# Nanobody design against a Bacteroidota Hsp90 ATPase activator homologue

A glutamate stands out at this site, a negative charge on a strand that also carries isoleucines and a phenylalanine. It belongs to the target, an Activator of Hsp90 ATPase homologue 1/2-like C-terminal domain-containing protein from Bacteroidota.

Target sequence: MSESMIINEKIAFKSNKKEVWNLLTDPGMTKKYMFGCAVLSDWNLGSSITWKGLTEGGDEIIYVKGRITEIIEGERVSFTMFDPNMGIEDKPENYINLTYTLEDSETGTILQLIQEGFEGVENAEKRYPSEEPIC

Starting nanobody: QVQLVESGGGLVQAGGSLRLSCGASGTIFSFLSMGWYRQASGKQRELVASIRSDGTTNYADSVKGRFTISRDNAKNTVYLQMNSLKPEDTAVYYCKARLNLGVPRPPYWGQGTQVTVSS

Modelled complex:
Amino acid sequence: MSESMIINEKIAFKSNKKEVWNLLTDPGMTKKYMFGCAVLSDWNLGSSITWKGLTEGGDEIIYVKGRITEIIEGERVSFTMFDPNMGIEDKPENYINLTYTLEDSETGTILQLIQEGFEGVENAEKRYPSEEPIC
Amino acid sequence: QVQLVESGGGLVQAGGSLRLSCGASGTIFSFLSMGWYRQASGKQRELVASIRSDGTTNYADSVKGRFTISRDNAKNTVYLQMNSLKPEDTAVYYCKARLNLGVPRPPYWGQGTQVTVSS
């Protein structure tokens, strides 16, 4: 049951690893393509990491909070993630792990995205990707 | 500013075909999972077809074998080829985009395009 809830995706880019790393870590870049959502972190082991945006009413909202658990600049970053808007308790058991790994390819870069640790998270099925409309 | 723009809807006779297009701008298309949903008058919005960034597809049982979803990453566009149309396919068709970066963001929706299948 629990370990079947792992998301493992690869995304191909024509851009080089440095450019893809900037797409993932630069708040100005994420703001442009993530619907106004800016990633904020000092990008060090143990640093906080947040994704922040604006509601339709113009108020600031934190979509995700967590901490960096591994980082090799330009290559790999792992962090914990908690959604403060799900109505569940902010405690370690309700965090998942996300890892971005960049590898060179013949035509650019492959980004591997792994999401794991859904076992024991309250409402984990709501966090696991769904084709159903939200709202 | 992200925009999804549907086109290709219209009136068609039963047994006919239509091709819907959804152009995405203001984001990085490679990060998107795309889908088509429809809502008939008085009914709930339902999934028709979806396509992941790697090309993996999924279809509602009611449209399997008749509808084909595809994407053209170079044109930032997702398509729905609808063949053998039935009056029951009459609905507003919506394009949906969801970001595949693991950050839980609500999906983005287009404004919809009407498809009407006459008998």
């Amino acid at each position: 049951m629990s370990e079947s809830m792992i998301i493992n995706e690869k995304i191909a880019f024509k851009s080089n690893k440095k450019e893809v790393w900037n797409l993932l870590t630069d708040p100005g870049m994420t703001k442009k393509y993530m619907f106004g959502c800016a990633v904020l972190s000092d990008w060090n082991l143990g640093s906080s990491i947040t994704w922040k945006g604006l509601t339709e009413g113009g108020d600031e909202i934190i979509y995700v909070k967590g901490r960096i658990t591994e980082i090799i600049e330009g290559e790999r970053v792992s962090f914990t993630m908690f959604d403060p808007n799900m109505g569940i308790e902010d405690k370690p058991e309700n965090y998942i792990n996300l890892t971005y790994t960049l590898e060179d390819s013949e035509t650019g870069t492959i980004l591997q995205l792994i999401q794991e640790g859904f076992e024991g998270v309250e409402n984990a099925e709501k966090r696991y990707p769904s084709e159903e409309p939200i709202c | 500013q992200v925009q999804l723009v549907e086109s290709g809807g219209g009136l068609v006779q039963a047994g006919g075909s239509l091709r819907l297009s959804c152009g995405a701008s203001g984001t990085i298309f490679s990060f998107l999972s795309m889908g088509w949903y429809r809502q008939a008058s008085g009914k709930q919005r339902e999934l028709v077809a979806s396509i992941r960034s790697d090309g993996t597809t999924n279809y509602a049982d009611s449209v399997k074998g008749r509808f084909t979803i595809s994407r053209d990453n170079a044109k930032n566009t997702v398509y729905l080829q609808m063949n053998s149309l039935k009056p029951e396919d009459t609905a507003v068709y919506y394009c949906k985009a969801r970001l595949n970066l693991g950050v839980p963001r609500p999906p983005y929706w287009g404004q919809g395009t009407q498809v009407t299948v006459s008998s």

Every structure and binding outcome here was computed, and none was measured. Numbering runs sequentially along each chain, not by an antibody scheme.

Initially, the nanobody's CDR1 lay against target Ile11, Phe13, Leu23 and Tyr33, CDR2 reached the glutamate, Glu9, and CDR3 covered Met34 and its neighbours. Mutations always refer to the binder, and each design was compared with the parent sequence, the best up to that point.

## 1. Ser30Asn

Ser30Asn in CDR1 was predicted to bind better. The serine had only grazed target Ile11 and Ala12, whereas asparagine hydrogen-bonded to the Ala12 backbone and packed against Phe13. Its longer reach probably brought a polar group to the strand's exposed edge. Asn30 joined the parent sequence.

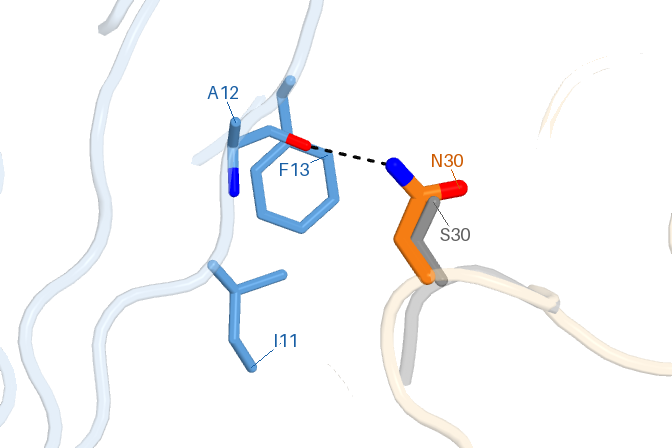
Ser30Asn beside target Ile11, Ala12 and Phe13, with the old side chain gray, the new one orange and target residues blue. In every panel, a dashed line is a polar contact in that particular model; the text counts only contacts that most of the models share.

## 2. Asn100Leu

Asn100Leu in CDR3 lowered computed binding and was not kept. Leucine packed against target Glu9 and Ile11 but gave up asparagine's hydrogen bond to Glu9, and binder Arg52 stopped packing there. In this setting, the carboxylate may have been left short of polar partners.

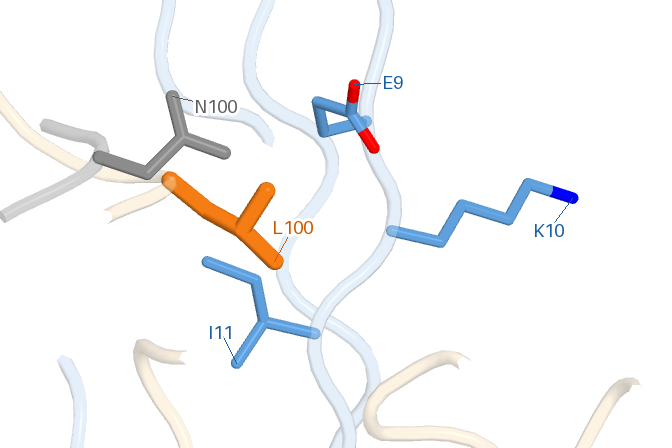
Asn100Leu with target Glu9, Lys10 and Ile11.

## 3. Gly102Ala and Pro104Ser

With Gly102Ala and Pro104Ser in CDR3, the design ranked far lower. Glycine had only brushed the target, while alanine packed on target Leu98 and Tyr100. Serine, however, lost proline's contacts with target Val64 and Asp83, the pose moved, and binder Asn100 lost its bond to Glu9. Either mutation could have reshaped the loop.

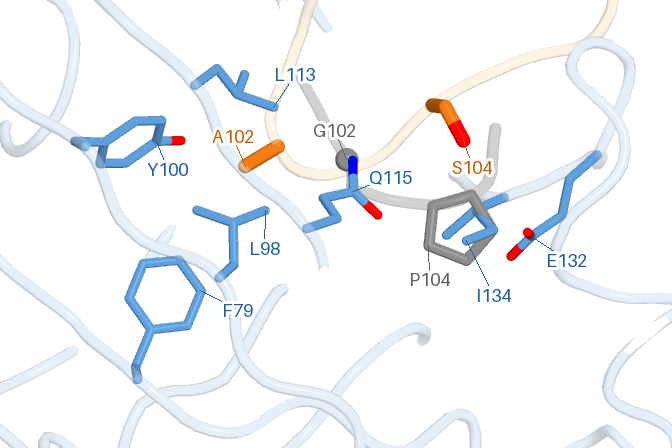
Gly102Ala and Pro104Ser among target Phe79, Leu98, Tyr100, Leu113, Gln115, Glu132 and Ile134.

## 4. Gly102Trp

Gly102Trp was predicted to bind more weakly. Tryptophan filled a largely hydrophobic pocket including target Met34, Trp51, Val64 and Met81, and hydrogen-bonded to target Tyr100. Yet the nanobody shifted, with its Val2 leaving target Phe35 and its Thr27 losing a bond to the Tyr33 backbone. The local gain apparently did not repay the wider disturbance.

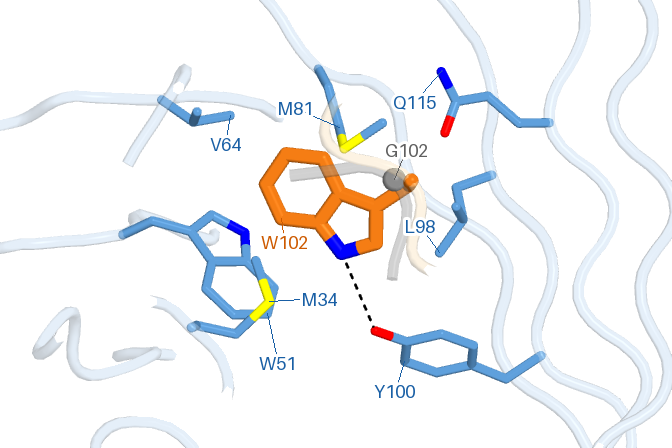
Gly102Trp with target Met34, Trp51, Val64, Met81, Leu98, Tyr100 and Gln115.

## 5. Gly26Gln, Leu99Ile, Leu101Asn and Gly102Arg

Gly26Gln in CDR1, with Leu99Ile, Leu101Asn and Gly102Arg in CDR3, was predicted to bind far worse. No reliable binding arrangement emerged. Binder Leu99 and Leu101 had both rested on target Met34, and putting an amide and a charge near that nonpolar surface may have been costly, though no mutation could be singled out.

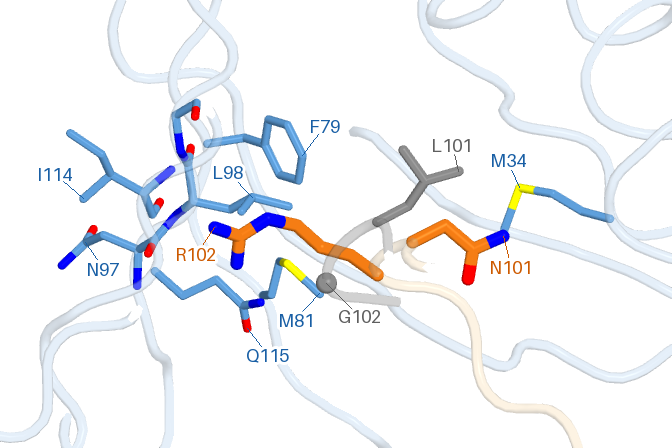
Leu101Asn and Gly102Arg laid onto the parent's pose, near target Met34, Phe79, Met81, Leu98 and Gln115.

## 6. Gly102Ser

Computed binding fell sharply with Gly102Ser. Serine reached target Trp51 and Phe79, but hydrogen bonds from binder Asn100 to target Glu9 and from the binder Leu101 backbone to target Tyr100 disappeared. Since small and large replacements both fared poorly, the loop may depend on a backbone shape that glycine adopts most easily.

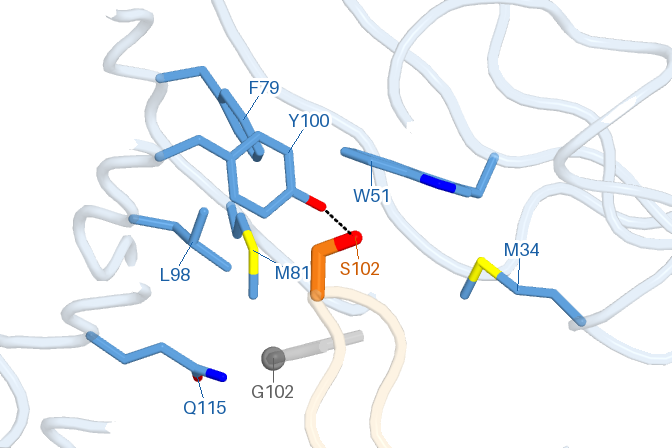
Gly102Ser with target Met34, Trp51, Phe79, Met81, Leu98, Tyr100 and Gln115.

## 7. Phe31Trp, Leu99Ala, Gly102Thr and Pro104Trp

Phe31Trp in CDR1, with Leu99Ala, Gly102Thr and Pro104Trp in CDR3, ranked far lower. The model could not place this nanobody with confidence. Binder Phe31 had nestled among target Ile11, Phe13, Leu24 and Tyr33, where tryptophan might be too bulky, but the CDR3 changes could equally explain the result.

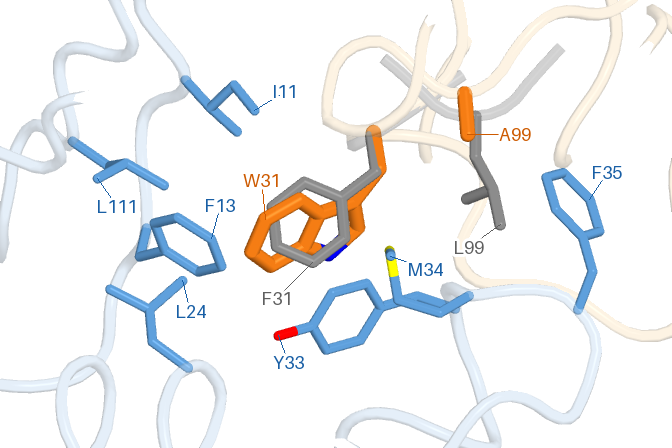
Phe31Trp and Leu99Ala with target Ile11, Phe13, Leu24, Tyr33, Met34, Phe35 and Leu111.

## 8. Gly102His and Arg105Phe

Gly102His and Arg105Phe in CDR3 were together predicted to be harmful. Histidine entered the pocket by target Trp51 and Met81, while phenylalanine packed on target Phe35 and Tyr63 without arginine's hydrogen bond to Tyr63. Binder Thr27 and Asn100 also lost hydrogen bonds. Extra packing again seemed to come at the expense of existing contacts.

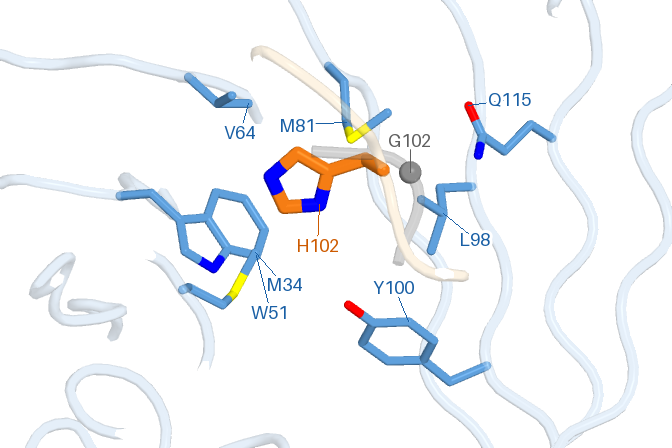
Gly102His with target Met34, Trp51, Val64, Met81, Leu98, Tyr100 and Gln115.

## 9. Ser53Gly, Leu99Pro, Asn100Leu and Pro106Lys

Ser53Gly in CDR2, with Leu99Pro, Asn100Leu and Pro106Lys in CDR3, was predicted to bind more tightly. In a shifted pose, binder Gly53 and Asp54 paired backbone to backbone with target Ala12 and Lys10, replacing serine's packing on Ile11. Position 99 moved from target Met34 to Phe35, and Lys106 formed a salt bridge to target Glu131 where proline had made no lasting contact.

Binder Leu100 again lay on Glu9 and Ile11, but binder Arg98 now paired with Glu9, perhaps making up for the lost asparagine. All four mutations entered the parent sequence, with no way to divide the credit.

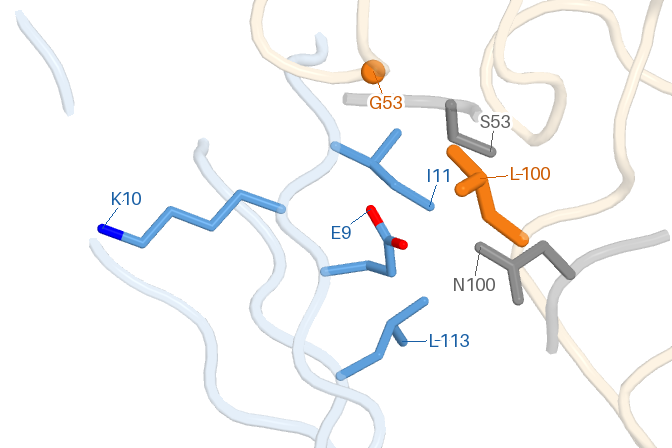
Asn100Leu and Ser53Gly with target Glu9, Lys10, Ile11 and Leu113.

## 10. Thr56Val

Thr56Val in CDR2 was predicted to be harmless, ranking about level with the parent sequence, which was retained. Neither side chain held a contact with the target. The pose nevertheless moved, trading CDR2's backbone pairing for contacts through binder Val2, Thr27 and Phe31. Nothing at position 56 explained that shift.

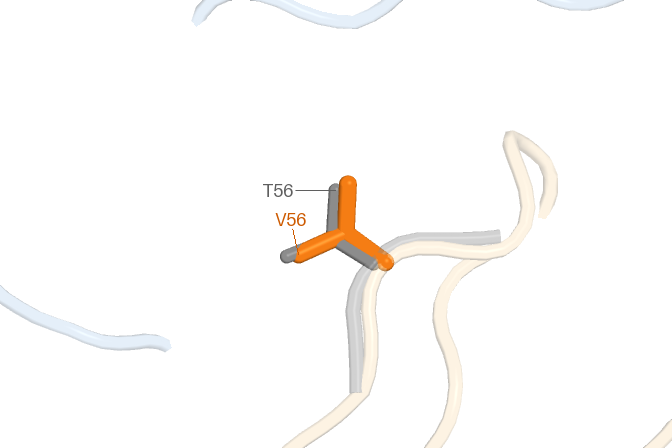
Thr56Val with the old binder laid onto the new pose and no target residue close enough to draw.

## 11. Thr27Leu and Asn30Tyr

Thr27Leu and Asn30Tyr in CDR1 sent computed binding far down. Leucine reached target Phe35, where threonine had only skimmed Lys32 and Tyr33. Tyrosine packed on target Ile11 and Phe13 but lacked asparagine's bond to Ala12, and CDR2's backbone pairing vanished as the pose changed. The larger side chains may have pulled the nanobody out of register with the strand.

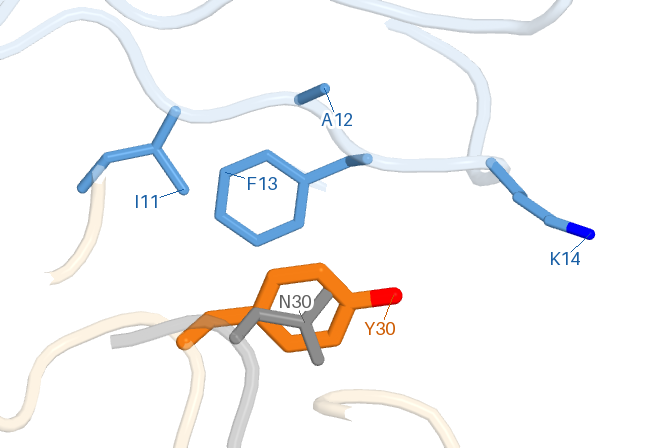
Asn30Tyr with target Ile11, Ala12, Phe13 and Lys14.

## 12. Asn30Pro, Gly53Ser, Asp54Ser and Pro99Phe

The design with Asn30Pro in CDR1, Gly53Ser and Asp54Ser in CDR2 and Pro99Phe in CDR3 ranked lower. Binder positions 30, 53 and 54 all lost their bonds to the backbone of target Ala12 or Lys10. Ser54 bonded to target Glu9 instead, and Phe99 settled on Tyr33 and Met34 rather than Phe35. These contacts seemingly could not replace the strand pairing.

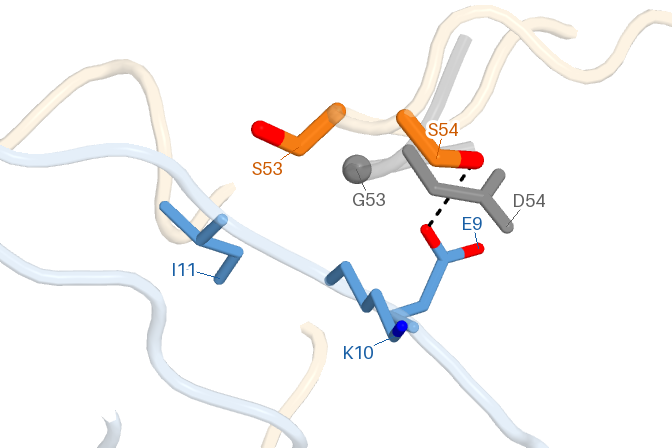
Asp54Ser and Gly53Ser near target Glu9, Lys10 and Ile11, with the old binder laid onto the new pose.

## 13. Gly53Leu

Gly53Leu in CDR2 was predicted to bind much more weakly. Leucine packed on target Glu9 and Ile11, but the backbone bonds to Ala12 and Lys10 broke, as did binder Arg98's salt bridge. Serine here had also gone without that pairing, suggesting that a side chain hinders close approach to the strand.

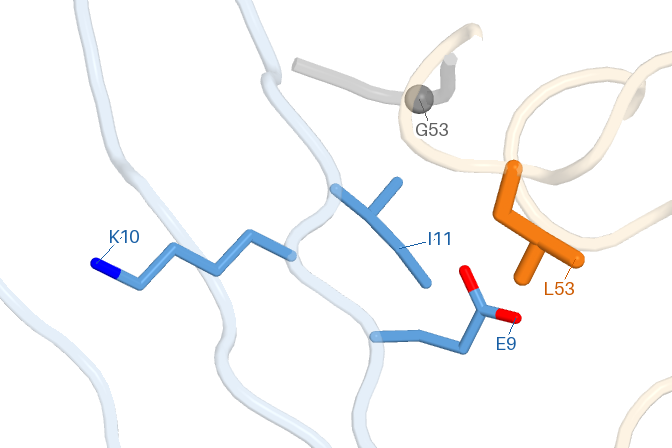
Gly53Leu with target Glu9, Lys10 and Ile11.

## 14. Asn30Met, Asp54Gln, Arg98Leu and Arg105Tyr

Asn30Met in CDR1, Asp54Gln in CDR2, and Arg98Leu and Arg105Tyr in CDR3 were jointly predicted to be very harmful. Met30 lost touch with the target, and Gln54 merely brushed the strand that aspartate had bonded. Binder Leu98 and Tyr105 both packed on target Pro129, while the salt bridges to Glu9 and Glu131 were lost. The combined loss of polar anchors was a plausible cause.

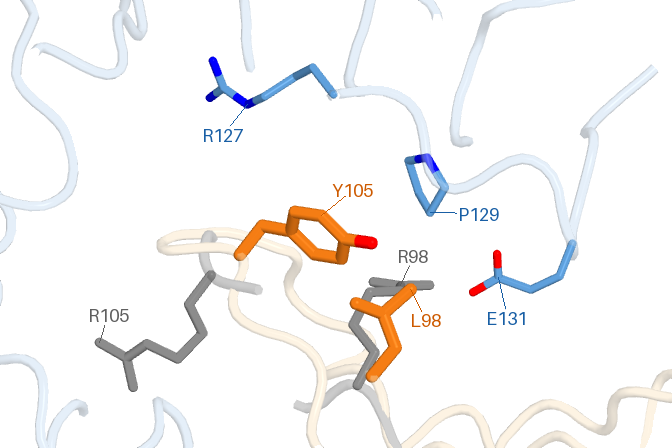
Arg105Tyr and Arg98Leu near target Arg127, Pro129 and Glu131, with the old binder laid onto the new pose.

## 15. Phe31Glu

Phe31Glu in CDR1 ranked far lower. Phenylalanine had sat among target Ile11, Phe13, Leu23 and Tyr33, and with glutamate no dependable pose was found. This hydrophobic cluster probably needs a well-fitting nonpolar group and offers little to offset burying a charge.

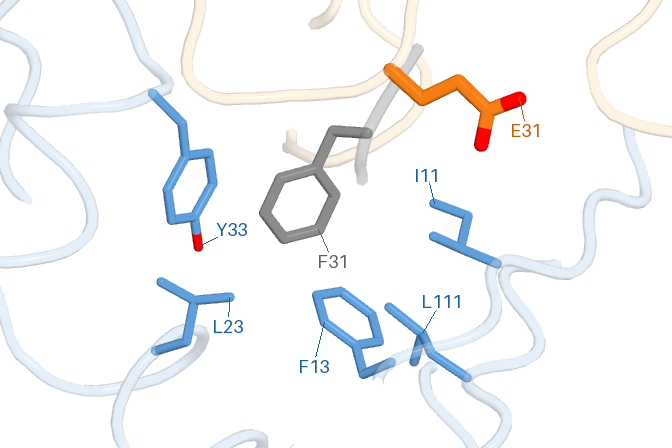
Phe31Glu with target Ile11, Phe13, Leu23, Tyr33 and Leu111.

## 16. Arg52Asn and Arg98Leu

Computed binding went up with Arg52Asn in CDR2 and Arg98Leu in CDR3. Binder Arg52 had no longer been engaging the target, whereas asparagine hydrogen-bonded to Glu9. Position 98 gave up its salt bridge and made no stable contact, but binder Arg105, replaced in design 14, took over the pairing with Glu9. The glutamate thus kept polar partners, which may explain the different outcome. Both mutations were kept, their separate effects unknown.

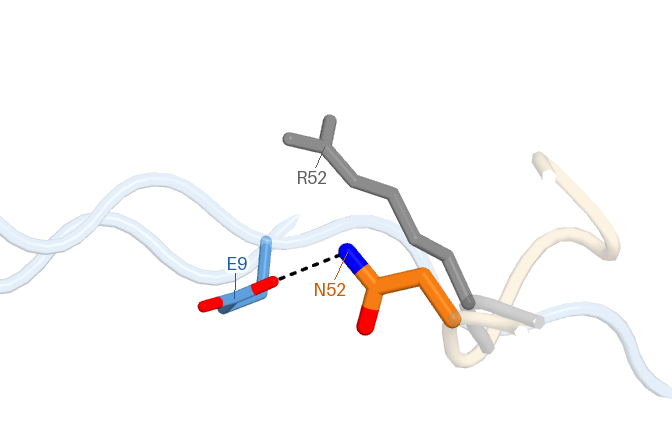
Arg52Asn with target Glu9.

## What the predictions favor

Design 16 was the best overall, with a confidently modelled interface and predicted binding far better than the start. It carried Ser30Asn, Arg52Asn, Ser53Gly, Arg98Leu, Leu99Pro, Asn100Leu and Pro106Lys.

Final nanobody: QVQLVESGGGLVQAGGSLRLSCGASGTIFNFLSMGWYRQASGKQRELVASINGDGTTNYADSVKGRFTISRDNAKNTVYLQMNSLKPEDTAVYYCKALPLLGVPRKPYWGQGTQVTVSS

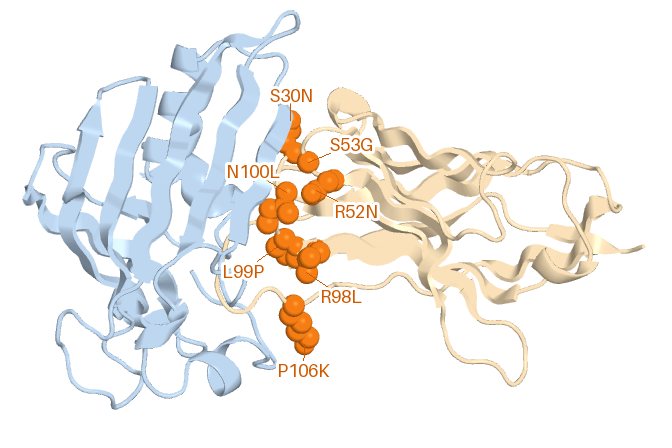
The final complex, with the target pale blue, the binder pale orange and side chains that differ from the start as orange spheres.

The predictions favored hydrogen bonds to the target's strand edge: binder Asn30 and Gly53 to the Ala12 backbone, and Asp54 to that of Lys10. They also favored nonpolar cover, with binder Ile28 and Phe31 on the cluster around target Leu23 and Tyr33, Pro99 on Phe35, Leu100 on Ile11 and Leu101 on Met34.

Target Glu9 appeared to want polar or positive partners, finally binder Asn52 and Arg105, while binder Lys106 met the acidic loop at target Glu131 and Glu132. The predictions argued against a negative charge at binder position 31, a bulky side chain at 53, replacing Gly102, and added packing that cost established hydrogen bonds.